Client: The target is a universal stress protein from Streptosporangiales: MIIAGVDGSRAGLEACAWAAREAVLRGTPLTVMHALPRWCVDTADGRYADVAGWMRRGGLDLLAVAEDRAHRERPGLKVETVLAAGDPRTR
The starting minibinder is: SPKEVIIIMAVKGDREELLERIRRIIEKFGEDVDAHIDVSDDDDDDNFVTVKIRFELKDDDDDSSEDILRDLIDDFLELFLRFRRDDD

This is the structural model for those sequences.
Amino acid sequence: MIIAGVDGSRAGLEACAWAAREAVLRGTPLTVMHALPRWCVDTADGRYADVAGWMRRGGLDLLAVAEDRAHRERPGLKVETVLAAGDPRTR
Amino acid sequence: SPKEVIIIMAVKGDREELLERIRRIIEKFGEDVDAHIDVSDDDDDDNFVTVKIRFELKDDDDDSSEDILRDLIDDFLELFLRFRRDDD
Repeated sequence: MIIAGVDGSRAGLEACAWAAREAVLRGTPLTVMHALPRWCVDTADGRYADVAGWMRRGGLDLLAVAEDRAHRERPGLKVETVLAAGDPRTR
Repeated sequence: SPKEVIIIMAVKGDREELLERIRRIIEKFGEDVDAHIDVSDDDDDDNFVTVKIRFELKDDDDDSSEDILRDLIDDFLELFLRFRRDDD
């Protein structure tokens, strides 16, 4: 299992390209992940639903860009994209 | 064959703090996994550090292995969010 974390930066896209090369060498699919704060992923209605929806759309868009970057590096590679929830607040 | 997970990410932040947090995650799972870490500066962007981590799960039952992988991935997602700063 190979997982590339992407954040929309050029560095993240190049890490994704490296991961694509590694996935082909190992004969495995590539999973590309982007993490959002959990409230962005879980909020479907209420006061912040529009903001959460916008954040999720943005995350899906950058995952699509990263998937395209991976396919440019290795055409035919099986790529899965995942928009994941995390907790960005730490003490 | 043992389950293997490779995680790659480029993050913006202090290299020393990043390494400390990665070591803590690995220590948390150290009895369940073997880990190999490669950290390098990004050639094109001095503010970014590329982290490549390969985990090998020790020979446990399949149910325990899936739970360990899920928890490991969750900890790395939290790490990713911490070093990715949401503010523009």

Consultant: All structures and effects on binding here are computed, not measured.

Client: Binder strand residue V5 grazes target M1 and I3, and helix residue E78 grazes target D87, T90 and R91. Do V5L and E78D gain affinity?

Consultant: Yes, predicted affinity improves, and both carry forward. L5 rests against target M1 and I3, while D78 hydrogen-bonds to the target's D87 backbone. Either closer fit could explain it.

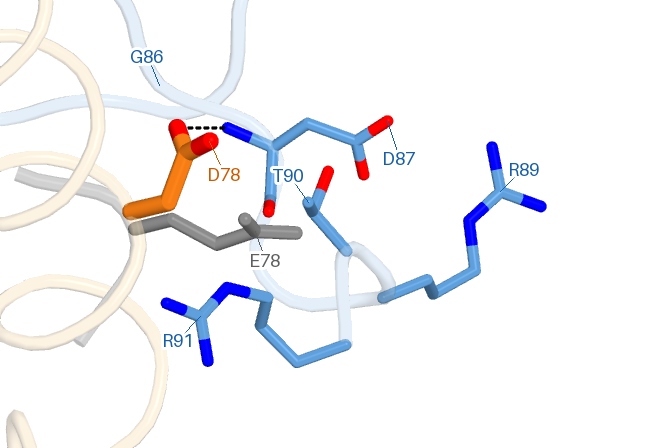
E78D near target D87, T90 and R91, with the old side chain gray, the new orange and target residues blue. In every panel, a dashed line is a polar contact in that particular model; the text counts only contacts that most of the models share.

Client: On the binder's strands, A10 touches target A11, and K52 touches target W18. Your verdict on A10E with K52F: tighter, looser or the same?

Consultant: Looser in the model than the best design so far. Both keep their partners. Placing a charge against the nonpolar target A11 may be costly.

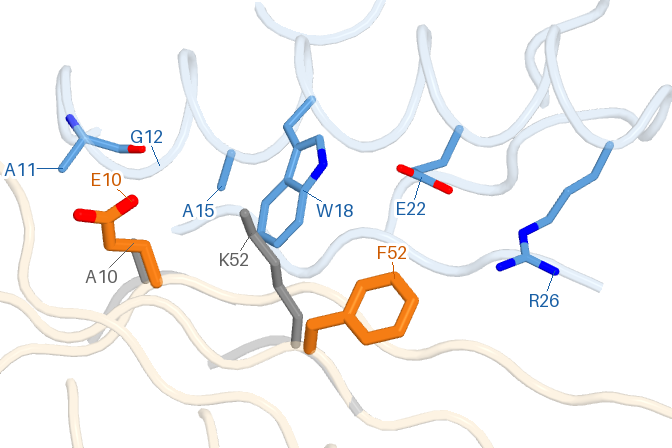
A10E and K52F near target A11 and W18.

Client: On the binder's helices, R21 hydrogen-bonds to the target's R91 backbone, and L81 nestles among target A35, L36, P37, G86 and P88. Do R21L and L81N leave binding unchanged?

Consultant: No, predicted binding goes down. L21 loses its contact, and N81 retains only target G86, adding a hydrogen bond that probably cannot replace the nonpolar packing.

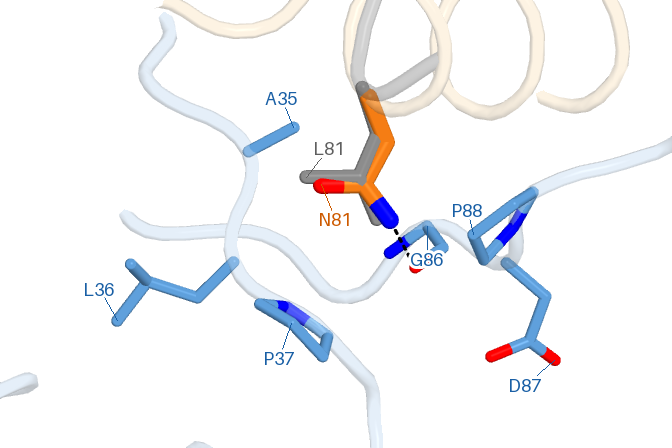
L81N near target A35, G86 and P88.

Client: Binder loop residue D44 forms a salt bridge with target R10, and K52 lies against target W18. Rate D44E with K52R: positive, negative or null?

Consultant: Null, most likely, by prediction. Both preserve their charge and contacts, which may explain the tolerance.

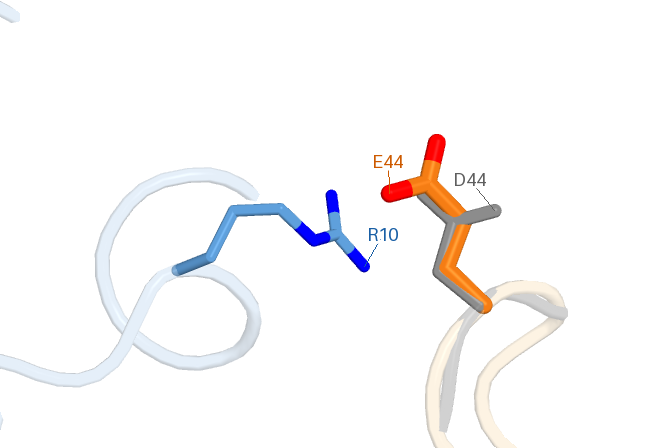
D44E beside target R10.

Client: Binder I8 pairs with the target's strand and touches its A4, A15 and W18. Helix residue I73 touches target I3 and M33. Do I8L and I73M gain affinity?

Consultant: No, they sharply reduce predicted affinity. Strand pairing survives, but L8 shifts to target A19 and M73 loses target M33. Both remain hydrophobic, so shape may be the problem.

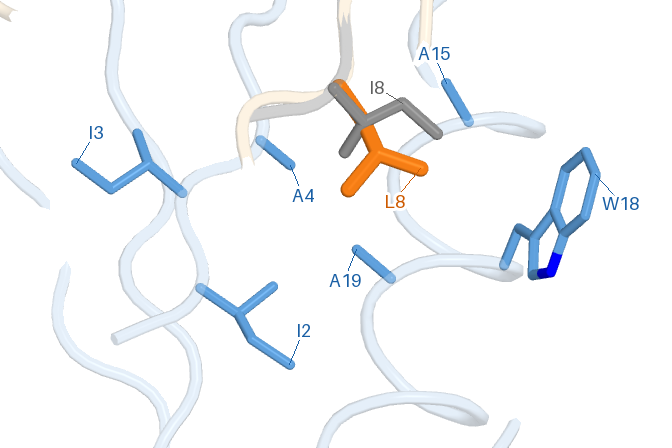
I8L near target A15, W18 and A19.

Client: Binder L5 touches target M1 and I3, helix residue L77 touches target M33 and A84, and L81 occupies the patch around target P37. Your verdict on L5Q, L77K and L81F?

Consultant: Much looser, as modelled. Q5 loses target I3, and F81 loses target G86. Q5 and K77 hydrogen-bond to the target's backbone, but burying polar groups may cost more than those bonds return.

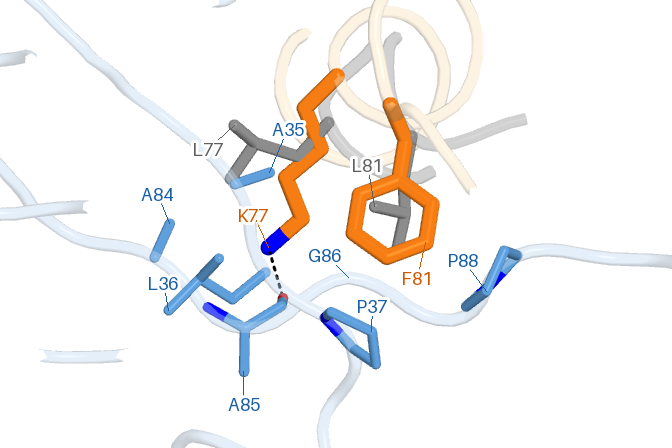
L81F and L77K near target P37, A84 and P88.

Client: Binder strand residue E4 forms a salt bridge with target R26, D44 pairs with target R10, and I73 meets target I3 and M33. Do E4Q, D44E and I73V leave binding unchanged?

Consultant: Yes, predicted binding is about unchanged. Q4 hydrogen-bonds to target R26, perhaps compensating for the bridge, and the others keep their partners.

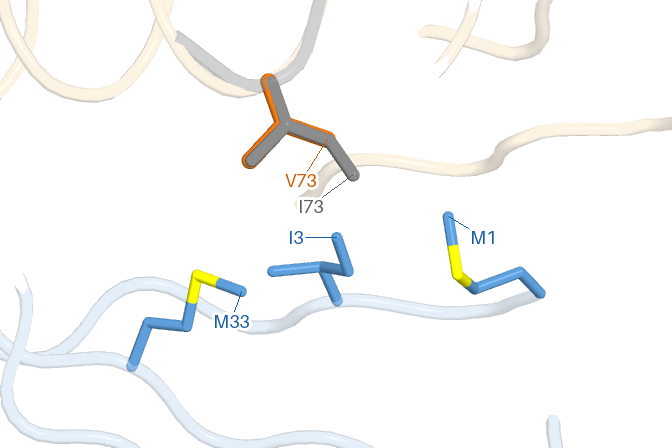
I73V near target M1, I3 and M33.

Client: Binder strand residue I6 lies against target I2 and R26, and A10 against target A11. How do you rate I6V with A10D?

Consultant: Strongly negative, most likely, in the model. V6 loses target R26, and binder I8 loses target A15. D10 puts a charge against target A11, a plausible penalty that this step doesn't isolate.

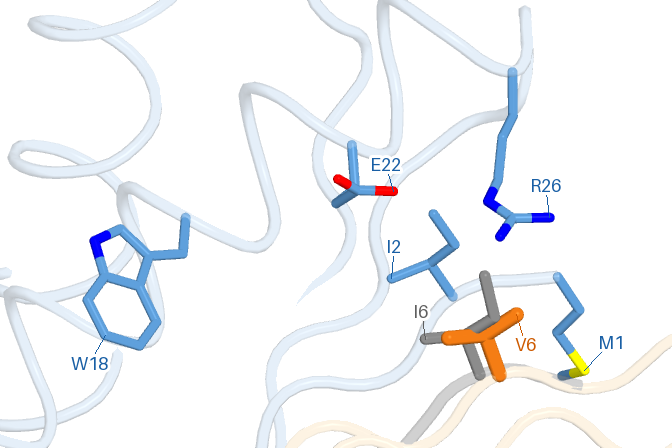
I6V near target I2 and R26.

Client: Binder A10 touches target A11, while helix residue R82 skims target P88. Are A10W and R82I gain-of-affinity substitutions?

Consultant: No, predicted affinity falls steeply. W10 reaches target A11, G12 and A15, and I82 meets target P88. However, binder I8 loses target A15 and L81 loses target A35, suggesting that added bulk disturbs the fit.

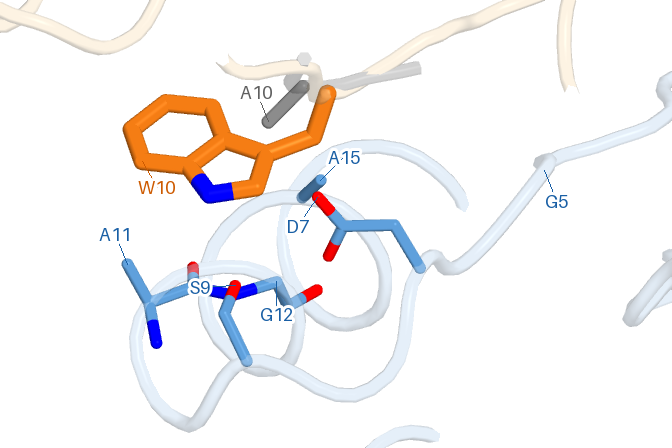
A10W near target A11, G12 and A15.

Client: Binder I6 contacts target I2 and R26, and loop residue R84 brushes target D7, H34 and A35. Your verdict on I6R with R84H?

Consultant: About the same, by prediction. H84 settles against target D7. R6 gains a salt bridge to target E22, perhaps offset by repulsion from target R26, which loses its bridge to binder E4.

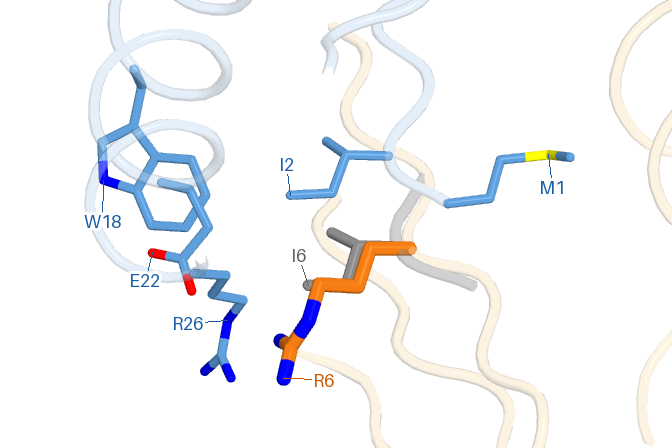
I6R near target E22 and R26.

Client: Binder I8 touches target A4, A15 and W18, while helix residue I25 has no lasting contact. Do I8S and I25D leave binding unchanged?

Consultant: Yes, essentially unchanged in the model. D25 stays uninvolved. S8 keeps the strand pairing and hydrogen-bonds to the target's A15 backbone, while binder I6 picks up target W18, possibly compensating for lost bulk.

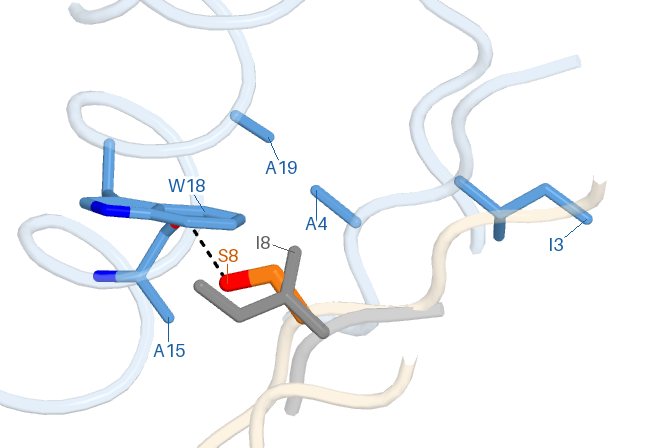
I8S near target A15 and W18.

Client: Binder E4 bridges to target R26, and helix residue F80 covers target G5, V6 and D7. Rate E4H with F80Y.

Consultant: Negative, most likely, for predicted affinity. Y80 hydrogen-bonds to the target's backbone, but H4 lacks the salt bridge and binder L77 loses target M33. Those losses may outweigh the new bonds.

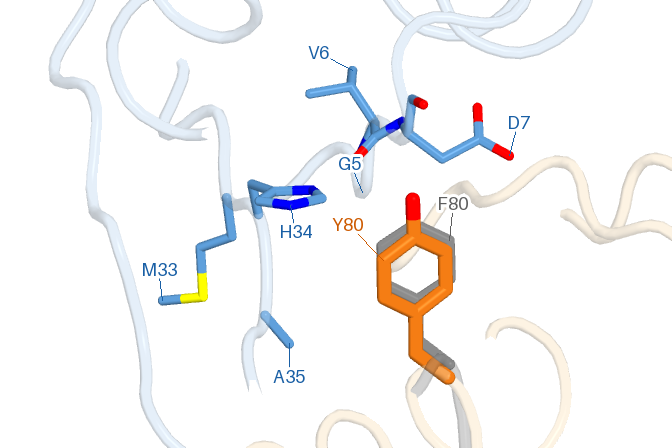
F80Y near target G5, V6 and D7.

Client: Binder D44 pairs with target R10, strand residue T50 has no stable partner, and L81 fills the patch around target P37. Do D44A, T50I and L81V gain affinity?

Consultant: Yes, computed affinity improves, making this the best design so far. A44 gives up its bridge, I50 grazes target A11, and V81 keeps the whole patch. Binder D75 gains a salt bridge to target R91, which may help, but no single substitution can take the credit.

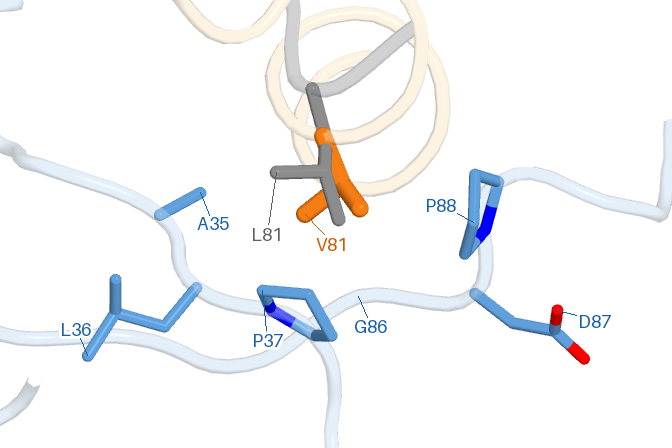
L81V near target A35, P37 and P88.

Client: On the binder's strands, M9 touches target G5, and S40 makes no consistent contact. Your verdict on M9F with S40Y?

Consultant: Tighter, as predicted, and both are kept. F9 only skims target G5 and A15, while Y40 lies against target W18 and binder I50 reaches target A15. Better coverage of the target's helix is the likely reason.

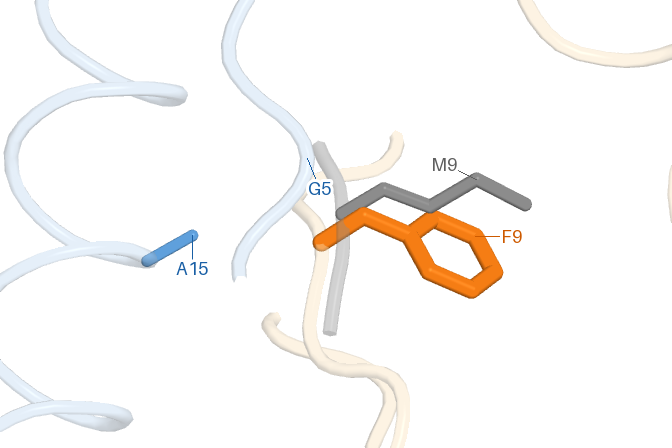
M9F near target G5 and A15.

Client: Binder loop residue D42 now lacks a partner, L77 touches target A84, and R84 brushes target H34 to P37. Do D42S, L77V and R84W leave binding unchanged?

Consultant: Yes, modelled binding is about level. S42 hydrogen-bonds to target E14, V77 adds target M33, and W84 covers target G5 to D7, H34 and A35. Contacts lost by binder I8, F48 and I73 may cancel these gains.

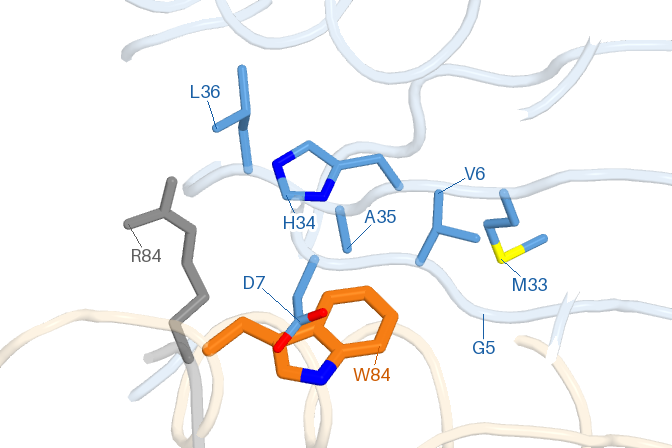
R84W near target D7, H34 and A35.

Client: Binder strand residue I7 lightly touches target I3, and F80 now just grazes target G5 and A35. Rate I7M with F80H.

Consultant: Strongly negative, most likely, by prediction. M7 still grazes target I3, and H80 gains packing and a hydrogen bond to the target's V6 backbone. The contacts don't explain the drop, though burying a more polar ring might.

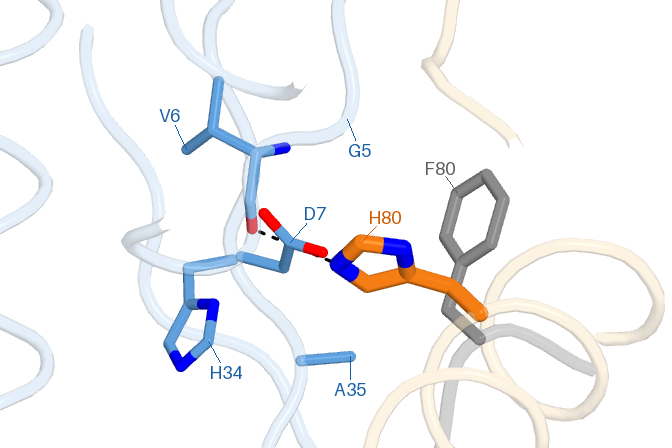
F80H near target G5, V6 and A35.

Client: Binder R21 bonds to the target's R91 backbone. In the binder's loops, F48 touches target A11 and E14, and R85 skims target D7. Do R21V, F48Y and R85Y gain affinity?

Consultant: No, predicted affinity is about unchanged. Y48 keeps its partners, and Y85 reaches target L36, P37 and M55, perhaps balancing the bond V21 loses.

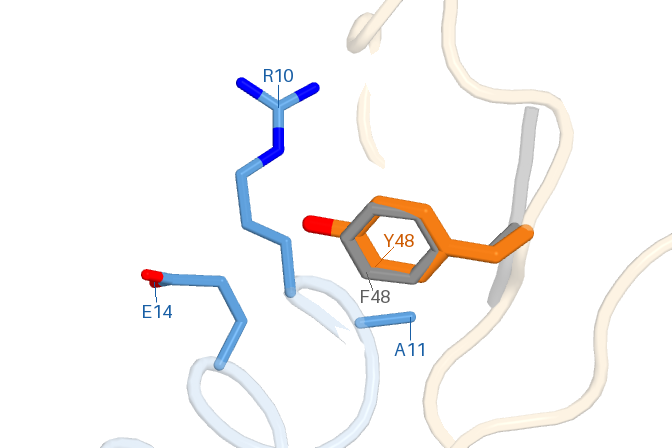
F48Y near target R10, A11 and E14.

Client: Binder K52 now bridges to target E22, near target R26, and L77 touches target A84. Your verdict on K52R with L77V?

Consultant: Much the same in the model. R52 keeps both the attraction and the repulsion. V77 gains target M33 as binder I73 loses it, apparently an even trade.

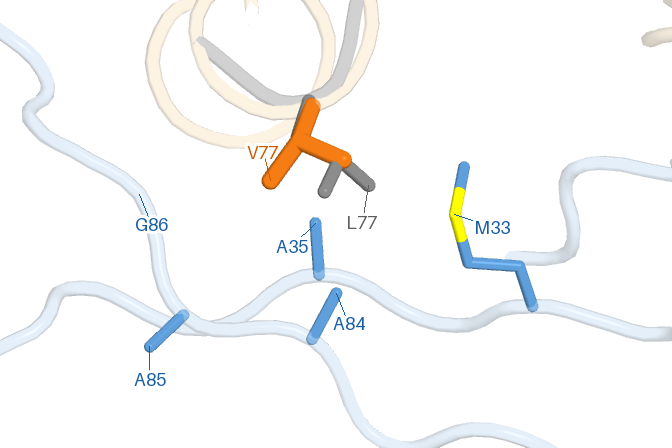
L77V near target M33 and A84.

Client: Which design is best overall?

Consultant: The one carrying V5L, M9F, S40Y, D44A, T50I, E78D and L81V, predicted to bind far better than the start: SPKELIIIFAVKGDREELLERIRRIIEKFGEDVDAHIDVYDDDADDNFVIVKIRFELKDDDDDSSEDILRDLIDDFLDLFVRFRRDDD

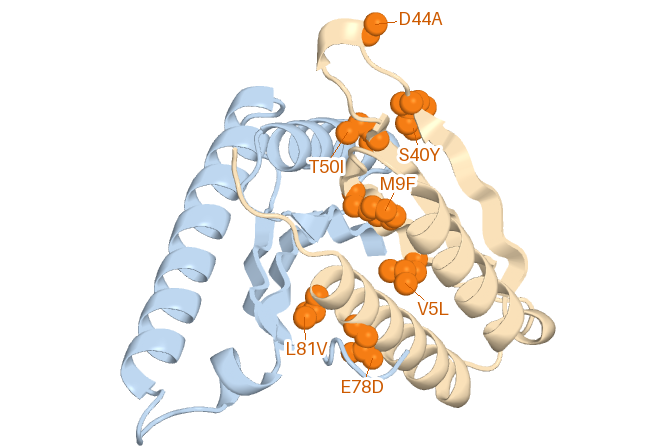
The final complex, with the target pale blue, the binder pale orange and substituted side chains as orange spheres.

Client: What does this target want from a binder?

Consultant: The predictions favor a strand whose positions 4, 6 and 8 pair with the backbone of target M1, I3 and G5, with leucine at 5. Against the target's helix, they favor aromatics at binder 40 and 48, isoleucine at 50 and a small alanine at 10. On the binder's second helix, they favor branched nonpolar side chains at 73, 77 and 81, phenylalanine at 80, and aspartate at 78 bonding to the target's backbone.

Since substitutions come in groups, the cautions are inferences. Avoid acidic or bulky residues at binder 10, polar rings at 80, asparagine or phenylalanine at 81, and I8L together with I73M. Extra hydrogen bonds seldom make up for disturbed nonpolar packing in these models.